# Reading a Nanobody Interface, Mutation by Mutation

## The two chains

The target was a RepB-like DNA primase domain-containing protein from Myxococcia, and the binder was a nanobody of 122 residues. Residues are numbered sequentially along each chain as shown, not by an antibody scheme.

Target sequence: MNGILDFEPTTQDGKGGNPWWLILRCDDEVVRYYLWWIEKTEGIKLQRPLFGAHISVMRGEEAQQNATLWKEQQDTTCDFRYSHIVETQDGFWWLPVESRMLREIRAFYGLSPLPDFGFHLTIGRR

Starting nanobody: QVQLQESGGGLVQAGGSLRLSCAASGNTDDIFAMGWYRQAPGKEREFVASILSSGMKYYADSVKGRFTISRDNAKNTVYLQMNSLKPEDTAVYYCAVLVFSSDPTLGGITYWGQGTQVTVSS

Co-folded model of the target and the binder:
């Protein structure tokens, strides 16, 4: 499966745009499917993610190297795989994500290849 | 450990072309990026170009459109095709290879080549 890199993402009304923030935008149908399935099977209606279906790559984490190349890959396609087993903790539901391309991007900027708790595609929260 | 062997430097007239090569050997399994930096006398080492194993490419603004980076993953070799060379491109060019650390809390580790001289005469 693939998504599109979006550096310092904003909402339509101009919220966001935080420095050193990077997401991979994914097909919203994945989130809509799992929101529907959780409501049908568990009776729980979740709040949708602010930026739609996405994977957080960098969360305000300043680049430790190659900072002059920040945003050079805007709108570039990245591959990922997600587990179909929904995980939940502390009022959040998510799908675990694996991607060598996302690990490479973090390491290229001098960060640990995985963020704290790894990559995930957030389905929703209570 | 990673060992790097650079080749392809030399003297060329302005407007000419050179092709640099860098072959990586040793413990190459965790290489995730290969690229080039350069250093002119009295200046700091500067980024030129890099290619990730995913195929993503990065170029310094000063070389965009003139230089092309490419990679043969099977040979762990990176190439820099330098066209339309200018006297300002004169520098020692260093191969740089980024490797994932065995410590997952650390960023990548950079290995440097010994450098190859590129001289562009006017």
């Amino acid at each position: 499966m693939n998504g599109i890199l979006d550096f310092e993402p904003t909402t339509q009304d101009g919220k966001g745009g935080n420095p050193w923030w990077l997401i991979l935008r994914c097909d919203d149908e994945v989130v809509r499917y799992y929101l529907w399935w959780i409501e049908k099977t568990e009776g729980i209606k979740l709040q949708r993610p602010l930026f739609g279906a996405h994977i957080s790559v960098m969360r305000g984490e300043e680049a430790q190297q190659n900072a002059t190349l920040w945003k050079e890959q805007q709108d570039t396609t990245c591959d990922f795989r997600y587990s179909h087993i929904v995980e939940t903790q502390d009022g959040f539901w998510w799908l675990p994500v694996e991607s060598r391309m996302l690990r490479e991007i973090r390491a290229f900027y001098g960060l640990s290849p995985l963020p704290d708790f790894g990559f995930h595609l957030t389905i929703g929260r209570r | 450990q990673v060992q790097l062997q650079e080749s392809g430097g030399g003297l060329v007239q302005a407007g000419g072309s050179l092709r640099l090569s860098c072959a990586a050997s040793g413990n190459t399994d965790d290489i995730f990026a290969m690229g080039w930096y350069r250093q002119a006398p009295g200046k700091e080492r500067e980024f030129v170009a890099s290619i990730l194993s995913s195929g993503m490419k990065y170029y310094a603004d000063s070389v965009k459109g003139r230089f092309t980076i490419s990679r043969d993953n099977a040979k762990n070799t990176v190439y820099l095709q330098m066209n339309s060379l200018k006297p300002e491109d004169t520098a020692v060019y260093y191969c740089a290879v980024l490797v994932f650390s065995s410590d997952p809390t650390l960023g990548g580790i950079t290995y440097w080549g010994q450098g190859t001289q590129v001289t562009v005469s006017s």

## The site

The nanobody was modelled against a target helix running from Arg100 to Tyr109, together with the loop after it (Gly110 to Pro113) and a patch made of Asn66, Leu69, Glu72, Gln73 and Thr76. The site is mixed in character: Phe108, Ile105, Ala107 and Met101 are greasy, while Arg100, Arg103, Glu104 and Glu72 carry charge.

In the starting design, the binder's CDR2 lay across much of this surface. Leu52 packed against the target's Glu104 and Phe108, Ser54 hydrogen-bonded to Glu104, and Tyr58 covered Leu69, Glu72, Gln73 and Phe108. From CDR1, Phe32 packed against Glu104, Ala107 and Phe108, and the backbone of Ile31 hydrogen-bonded to Arg100. From CDR3, Phe100 reached Arg103, Glu104, Ala107 and Pro113. In the framework, Lys64 formed a salt bridge with Glu72.

Structures and outcomes alike were computed, so every binding effect described here is a prediction, not a measurement.

## The edges of CDR3 and CDR1

The first variant carried L98N, near the start of CDR3. Per the model, L98N probably boosted affinity for the target, and it was carried forward. Leu98 had only grazed the target's Gln65 and Phe108, and Asn98 made no lasting contact at all. The contacts therefore don't explain the gain. One possible inference is that a greasy side chain with so little to cover was better replaced by a polar one.

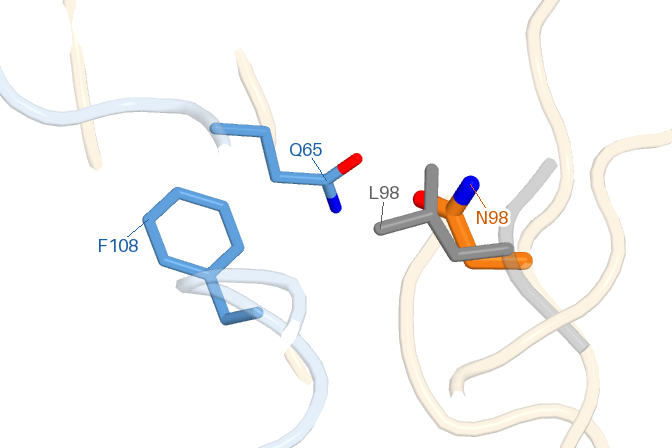
Close-up of L98N, with the old side chain in gray, the new one in orange, and the target's Gln65 and Phe108 in blue. Dashes in these pictures mark polar contacts in a single prediction; only those that persist from model to model count as bonds in the text.

The next variant carried D30P, in CDR1. Applied to the best design so far, D30P was predicted to disfavor binding strongly, and it was dropped. Asp30 had lightly touched the target's Arg100; with Pro30, the model could no longer place the binder with confidence. Proline restricts the backbone, which may have disturbed a loop whose next residue, Ile31, used its own backbone to hold Arg100.

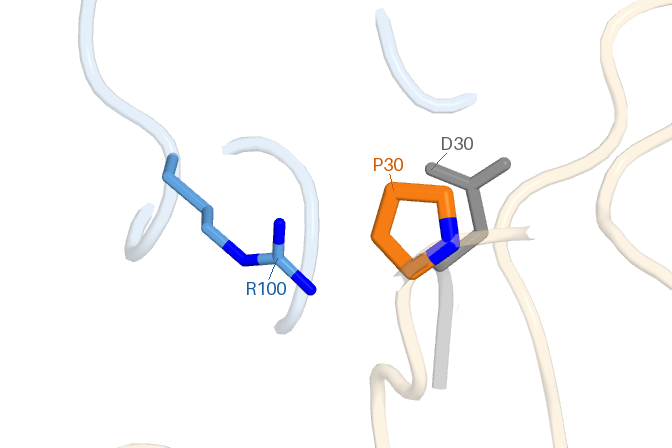
Close-up of D30P, laid onto the earlier design's pose, with the target's Arg100.

## The middle of CDR2

The third variant carried L52K, in the middle of CDR2. In terms of predicted binding, L52K was a large step backward from the best design so far, and Leu52 was retained. Leu52 had packed against the target's Glu104 and Phe108, whereas the lysine variant gave no dependable placement. Lysine's charge might have suited Glu104, but it was probably a poor substitute for a greasy side chain beside Phe108.

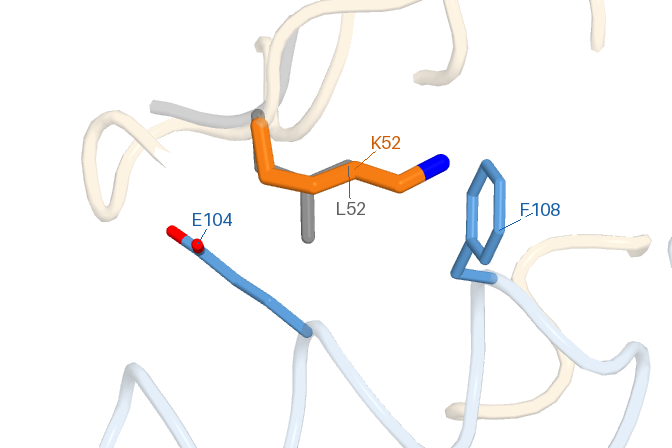
Close-up of L52K, laid onto the earlier design's pose, with the target's Glu104 and Phe108.

The fourth variant combined M56L, late in CDR2, with S102P and D103N, both in CDR3. Under this variant, interaction with the target was predicted to be favoured, and all three mutations were carried forward. Met56 had packed against the target's Gln73, Thr76 and Ile105; Leu56 kept Gln73 and Ile105 but exchanged Thr76 for Met101. Positions 102 and 103 had no lasting target contact before or after. Leucine may simply have suited this partly greasy patch, but the three mutations were never separated, so none can claim the gain.

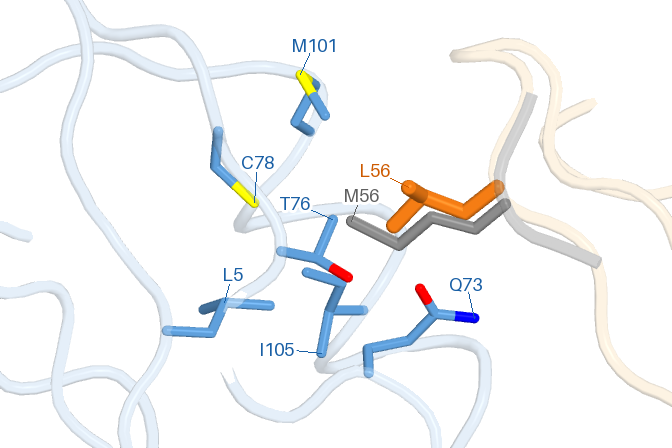
Close-up of M56L, with the target's Leu5, Gln73, Thr76, Cys78, Met101 and Ile105.

## CDR1 and CDR2 around Arg100 and Glu104

The fifth variant carried D29E, in CDR1. Per the model, D29E probably left affinity for the target about the same, and Asp29 stayed. Both side chains just reached the target's Arg100. Because the mutation kept the negative charge and added only a little length, a small effect is unsurprising.

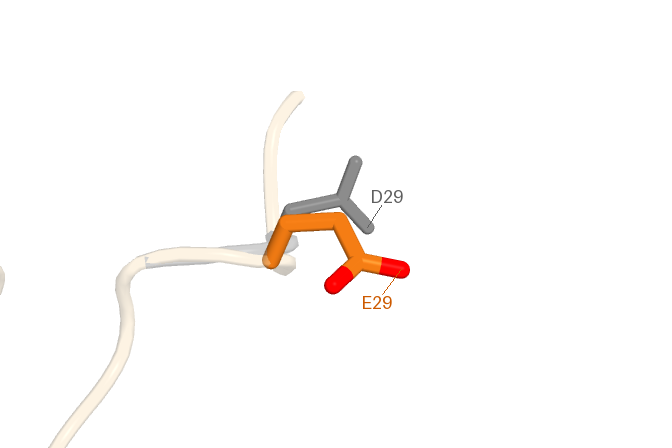
Close-up of D29E, with no target residue close enough to be drawn.

The sixth variant carried S54Y, in CDR2. Applied to the best design so far, S54Y was predicted to disfavor binding, and it was not kept. Ser54 had packed against the target's Met101 and hydrogen-bonded to Glu104 through both its backbone and its side chain. Tyr54 packed against Arg100, Met101 and Glu104 instead. The neighbouring Ser53 took up hydrogen bonds to Glu104, while Leu56 lost its packing on Met101. The larger side chain probably forced its surroundings to rearrange, at a net cost.

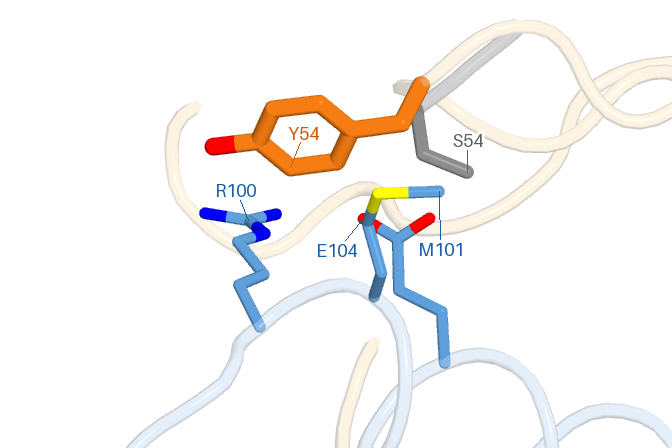
Close-up of S54Y, with the target's Arg100, Met101 and Glu104.

The seventh variant combined I31Q and F32Q, in CDR1, with L52R, in CDR2. In terms of predicted binding, it was a large step backward from the best design so far, and none of the three was kept. Before the change, Ile31 had held the target's Arg100 through its backbone, Phe32 had packed against Glu104 and Ala107, and Leu52 had covered Glu104 and Phe108. Afterwards the model gave no trustworthy pose. Replacing three greasy side chains with polar or charged ones likely stripped away much of the packing, though the blame can't be divided among them.

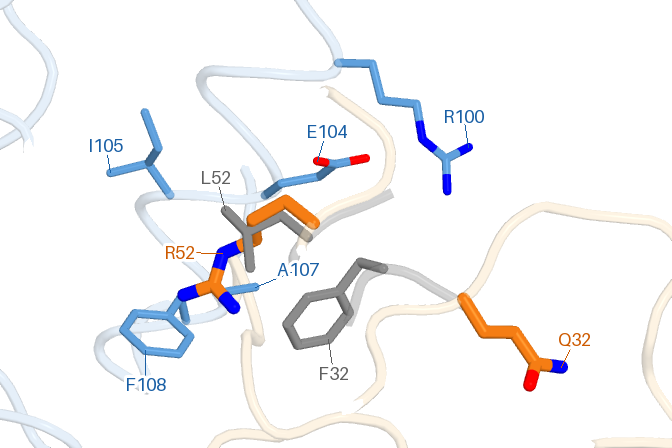
Close-up of F32Q and L52R, laid onto the earlier design's pose, with the target's Arg100, Glu104, Ile105, Ala107 and Phe108.

## The CDR3 rim near Ser112 and Pro113

The eighth variant combined S53Y, in CDR2, with P104R and L106I, in CDR3. Under this variant, interaction with the target was predicted to be essentially unaffected, so the best design so far stood. Ser53 had only brushed the target's Arg100 and Glu104, while Tyr53 packed against Arg100. Arg104 grazed Ser112 and Pro113 just as Pro104 had, and Ile106 added a light touch on Leu111 to those same two residues. The backbone of the binder's Gly107 gained a hydrogen bond with the backbone of Leu111, but Phe32 lost its packing on Glu104. These gains and losses may have cancelled out.

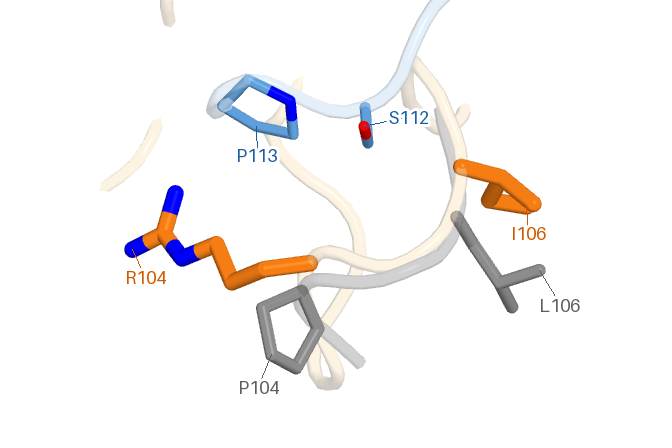
Close-up of L106I and P104R, with the target's Ser112 and Pro113.

The ninth variant combined D30Y, in CDR1, Y58F, at the end of CDR2, and P104I, in CDR3. Per the model, this combination probably lowered affinity for the target, and it was set aside. Phe58 packed against the same target residues as Tyr58 had: Leu69, Glu72, Gln73 and Phe108. Ile104 added a faint touch on Leu114. Tyr30, however, lost the slight contact Asp30 had with Arg100. Losing an acidic group near an arginine may have contributed, but the variant doesn't isolate it.

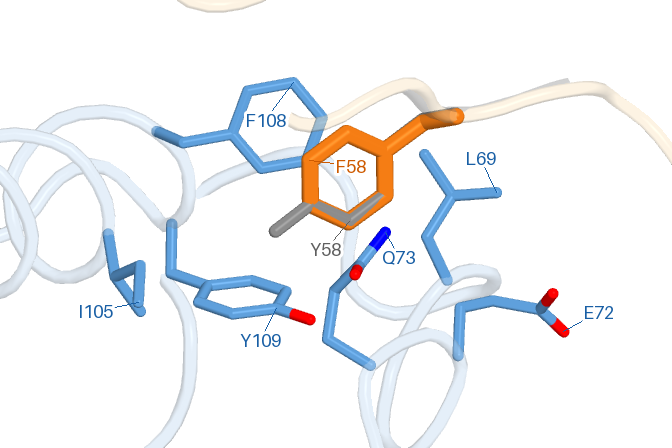
Close-up of Y58F, with the target's Leu69, Glu72, Gln73, Ile105, Phe108 and Tyr109.

## Leu52, Phe32 and Ser54 on the helix

The tenth variant carried L52I, in CDR2. Applied to the best design so far, L52I was predicted to disfavor binding strongly, and Leu52 remained. The leucine had packed against the target's Glu104 and Phe108; with isoleucine, the model lost its confident placement. The two side chains are equally greasy and equal in size, so the difference probably lay in shape, since isoleucine branches closer to the backbone.

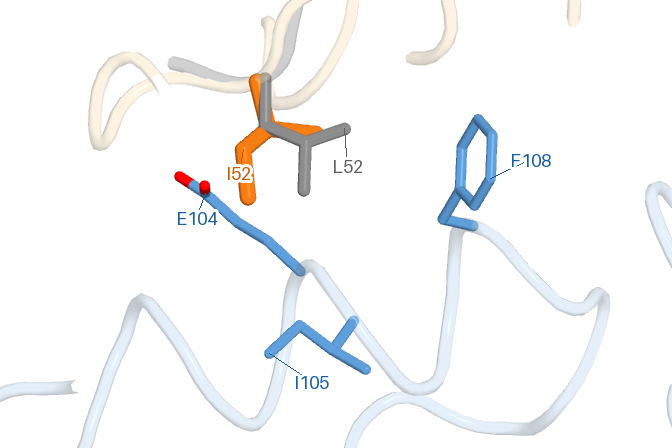
Close-up of L52I, laid onto the earlier design's pose, with the target's Glu104, Ile105 and Phe108.

The eleventh variant combined F32L, in CDR1, with S53T and S54G, in CDR2. In terms of predicted binding, it was a large step backward from the best design so far, and it was discarded. Phe32 had packed against the target's Glu104 and Ala107, Ser53 had brushed Arg100 and Glu104, and Ser54 had packed against Met101 and hydrogen-bonded to Glu104. No reliable pose survived. Glycine has no side chain with which to replace serine's hydrogen bond, a plausible part of the loss, but the three effects remain tangled.

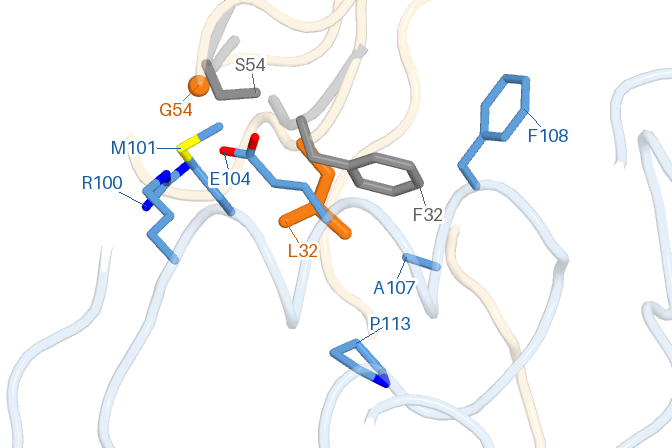
Close-up of F32L and S54G, with the target's Arg100, Met101, Glu104, Ala107, Phe108 and Pro113.

## CDR3, from rim to helix

The twelfth variant carried L106I alone, in CDR3. Under L106I, interaction with the target was predicted to be more or less unaffected, and Leu106 stayed. Leu106 had skimmed the target's Ser112 and Pro113; Ile106 skimmed those and Leu111. Exchanging one greasy side chain for another of equal size at such a lightly used position probably changed little.

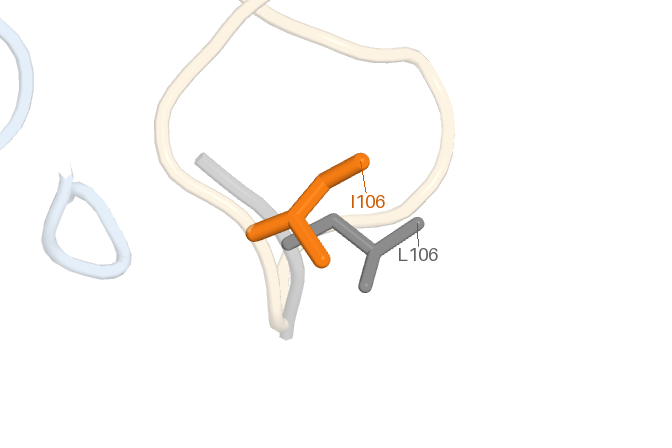
Close-up of L106I, with no target residue close enough to be drawn.

The thirteenth variant combined L52Q, in CDR2, with F100L and T105S, in CDR3. Per the model, this combination probably lowered affinity for the target by a large margin, and it was rejected. Leu52 had covered the target's Glu104 and Phe108, Phe100 had packed against Arg103, Glu104, Ala107 and Pro113, and Thr105 had merely grazed Ser112. The new binder could not be placed with confidence. Weakened packing at positions 52 and 100 is a likely cause, but their shares are unknown.

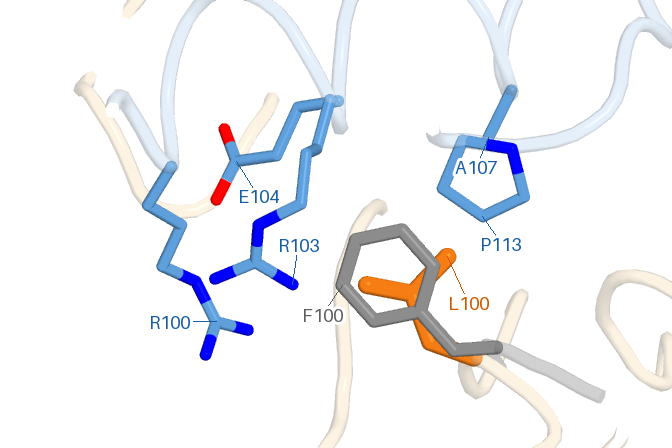
Close-up of F100L, laid onto the earlier design's pose, with the target's Arg100, Arg103, Glu104, Ala107 and Pro113.

## Back along CDR2

The fourteenth variant carried S53R, in CDR2. Applied to the best design so far, S53R was predicted to disfavor binding strongly, and Ser53 was kept. Ser53 had lightly touched the target's Arg100 and Glu104. Arg53 held no lasting contact, and the whole pose shifted: Ile31 lost its backbone hydrogen bond to Arg100, and Phe32 its packing on Glu104. Repulsion between the new arginine and the target's Arg100 may have driven the shift.

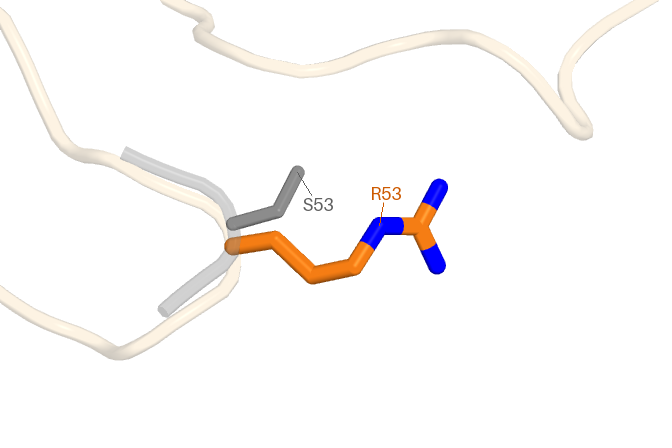
Close-up of S53R, with the old binder laid onto the new pose and no target residue close enough to be drawn.

The fifteenth variant combined S54H and L56N, in CDR2, with F100V, in CDR3. In terms of predicted binding, it was a large step backward from the best design so far, and it was not adopted. Ser54 had bonded to the target's Glu104, Leu56 had packed against Gln73, Met101 and Ile105, and Phe100 had covered Arg103, Glu104, Ala107 and Pro113. Confidence in the pose disappeared. Valine is smaller than phenylalanine and has no ring, so lost packing probably played a part, though no single mutation can be blamed.

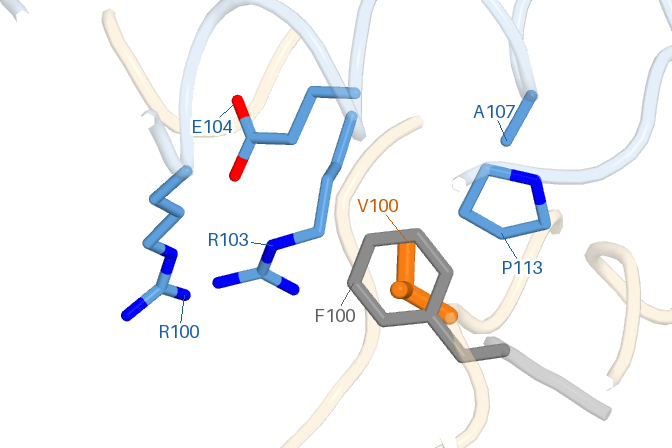
Close-up of F100V, with the target's Arg100, Arg103, Glu104, Ala107 and Pro113.

## The finished design

The overall best was the starting nanobody with L98N, M56L, S102P and D103N. It was predicted to bind far better than the start, with a confidently modelled interface.

Final nanobody: QVQLQESGGGLVQAGGSLRLSCAASGNTDDIFAMGWYRQAPGKEREFVASILSSGLKYYADSVKGRFTISRDNAKNTVYLQMNSLKPEDTAVYYCAVNVFSPNPTLGGITYWGQGTQVTVSS

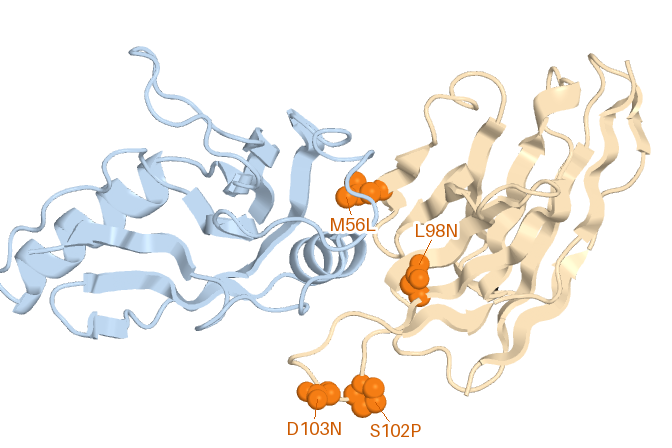
The whole final complex, with the target in pale blue, the binder in pale orange, and the side chains that differ from the start as orange spheres.

## What this target wants from a binder

The predictions most clearly favor leucine at position 52, set against the target's Glu104 and Phe108. Lysine and isoleucine each failed there alone, and arginine and glutamine failed in combinations, so both greasiness and shape seem to matter.

Position 54 appears to want a small side chain that can hydrogen-bond to Glu104. Tyrosine alone was predicted to be worse, while glycine and histidine appeared only in failing combinations. At position 53, arginine is best avoided near the target's Arg100. Tyrosine was tolerated in a neutral combination, and threonine was never tested alone.

Large aromatic side chains at positions 32 and 100 fit the modelled packing along the helix, but their replacements always came with other mutations, so that advice is provisional. The same caution applies to leucine at 56: it arrived in a favorable combination, and asparagine there appeared in an unfavorable one.

In CDR1, proline at 30 should be avoided, and an acidic residue at 29 suits the neighbourhood of Arg100, whether aspartate or glutamate. Asparagine at 98 was favored for reasons the contacts don't reveal. Position 106 accepted either leucine or isoleucine.

Finally, Phe47 on Leu69 and Lys64 paired with Glu72 belong to the final modelled interface but were never varied. Keeping them is sensible, though their importance remains untested.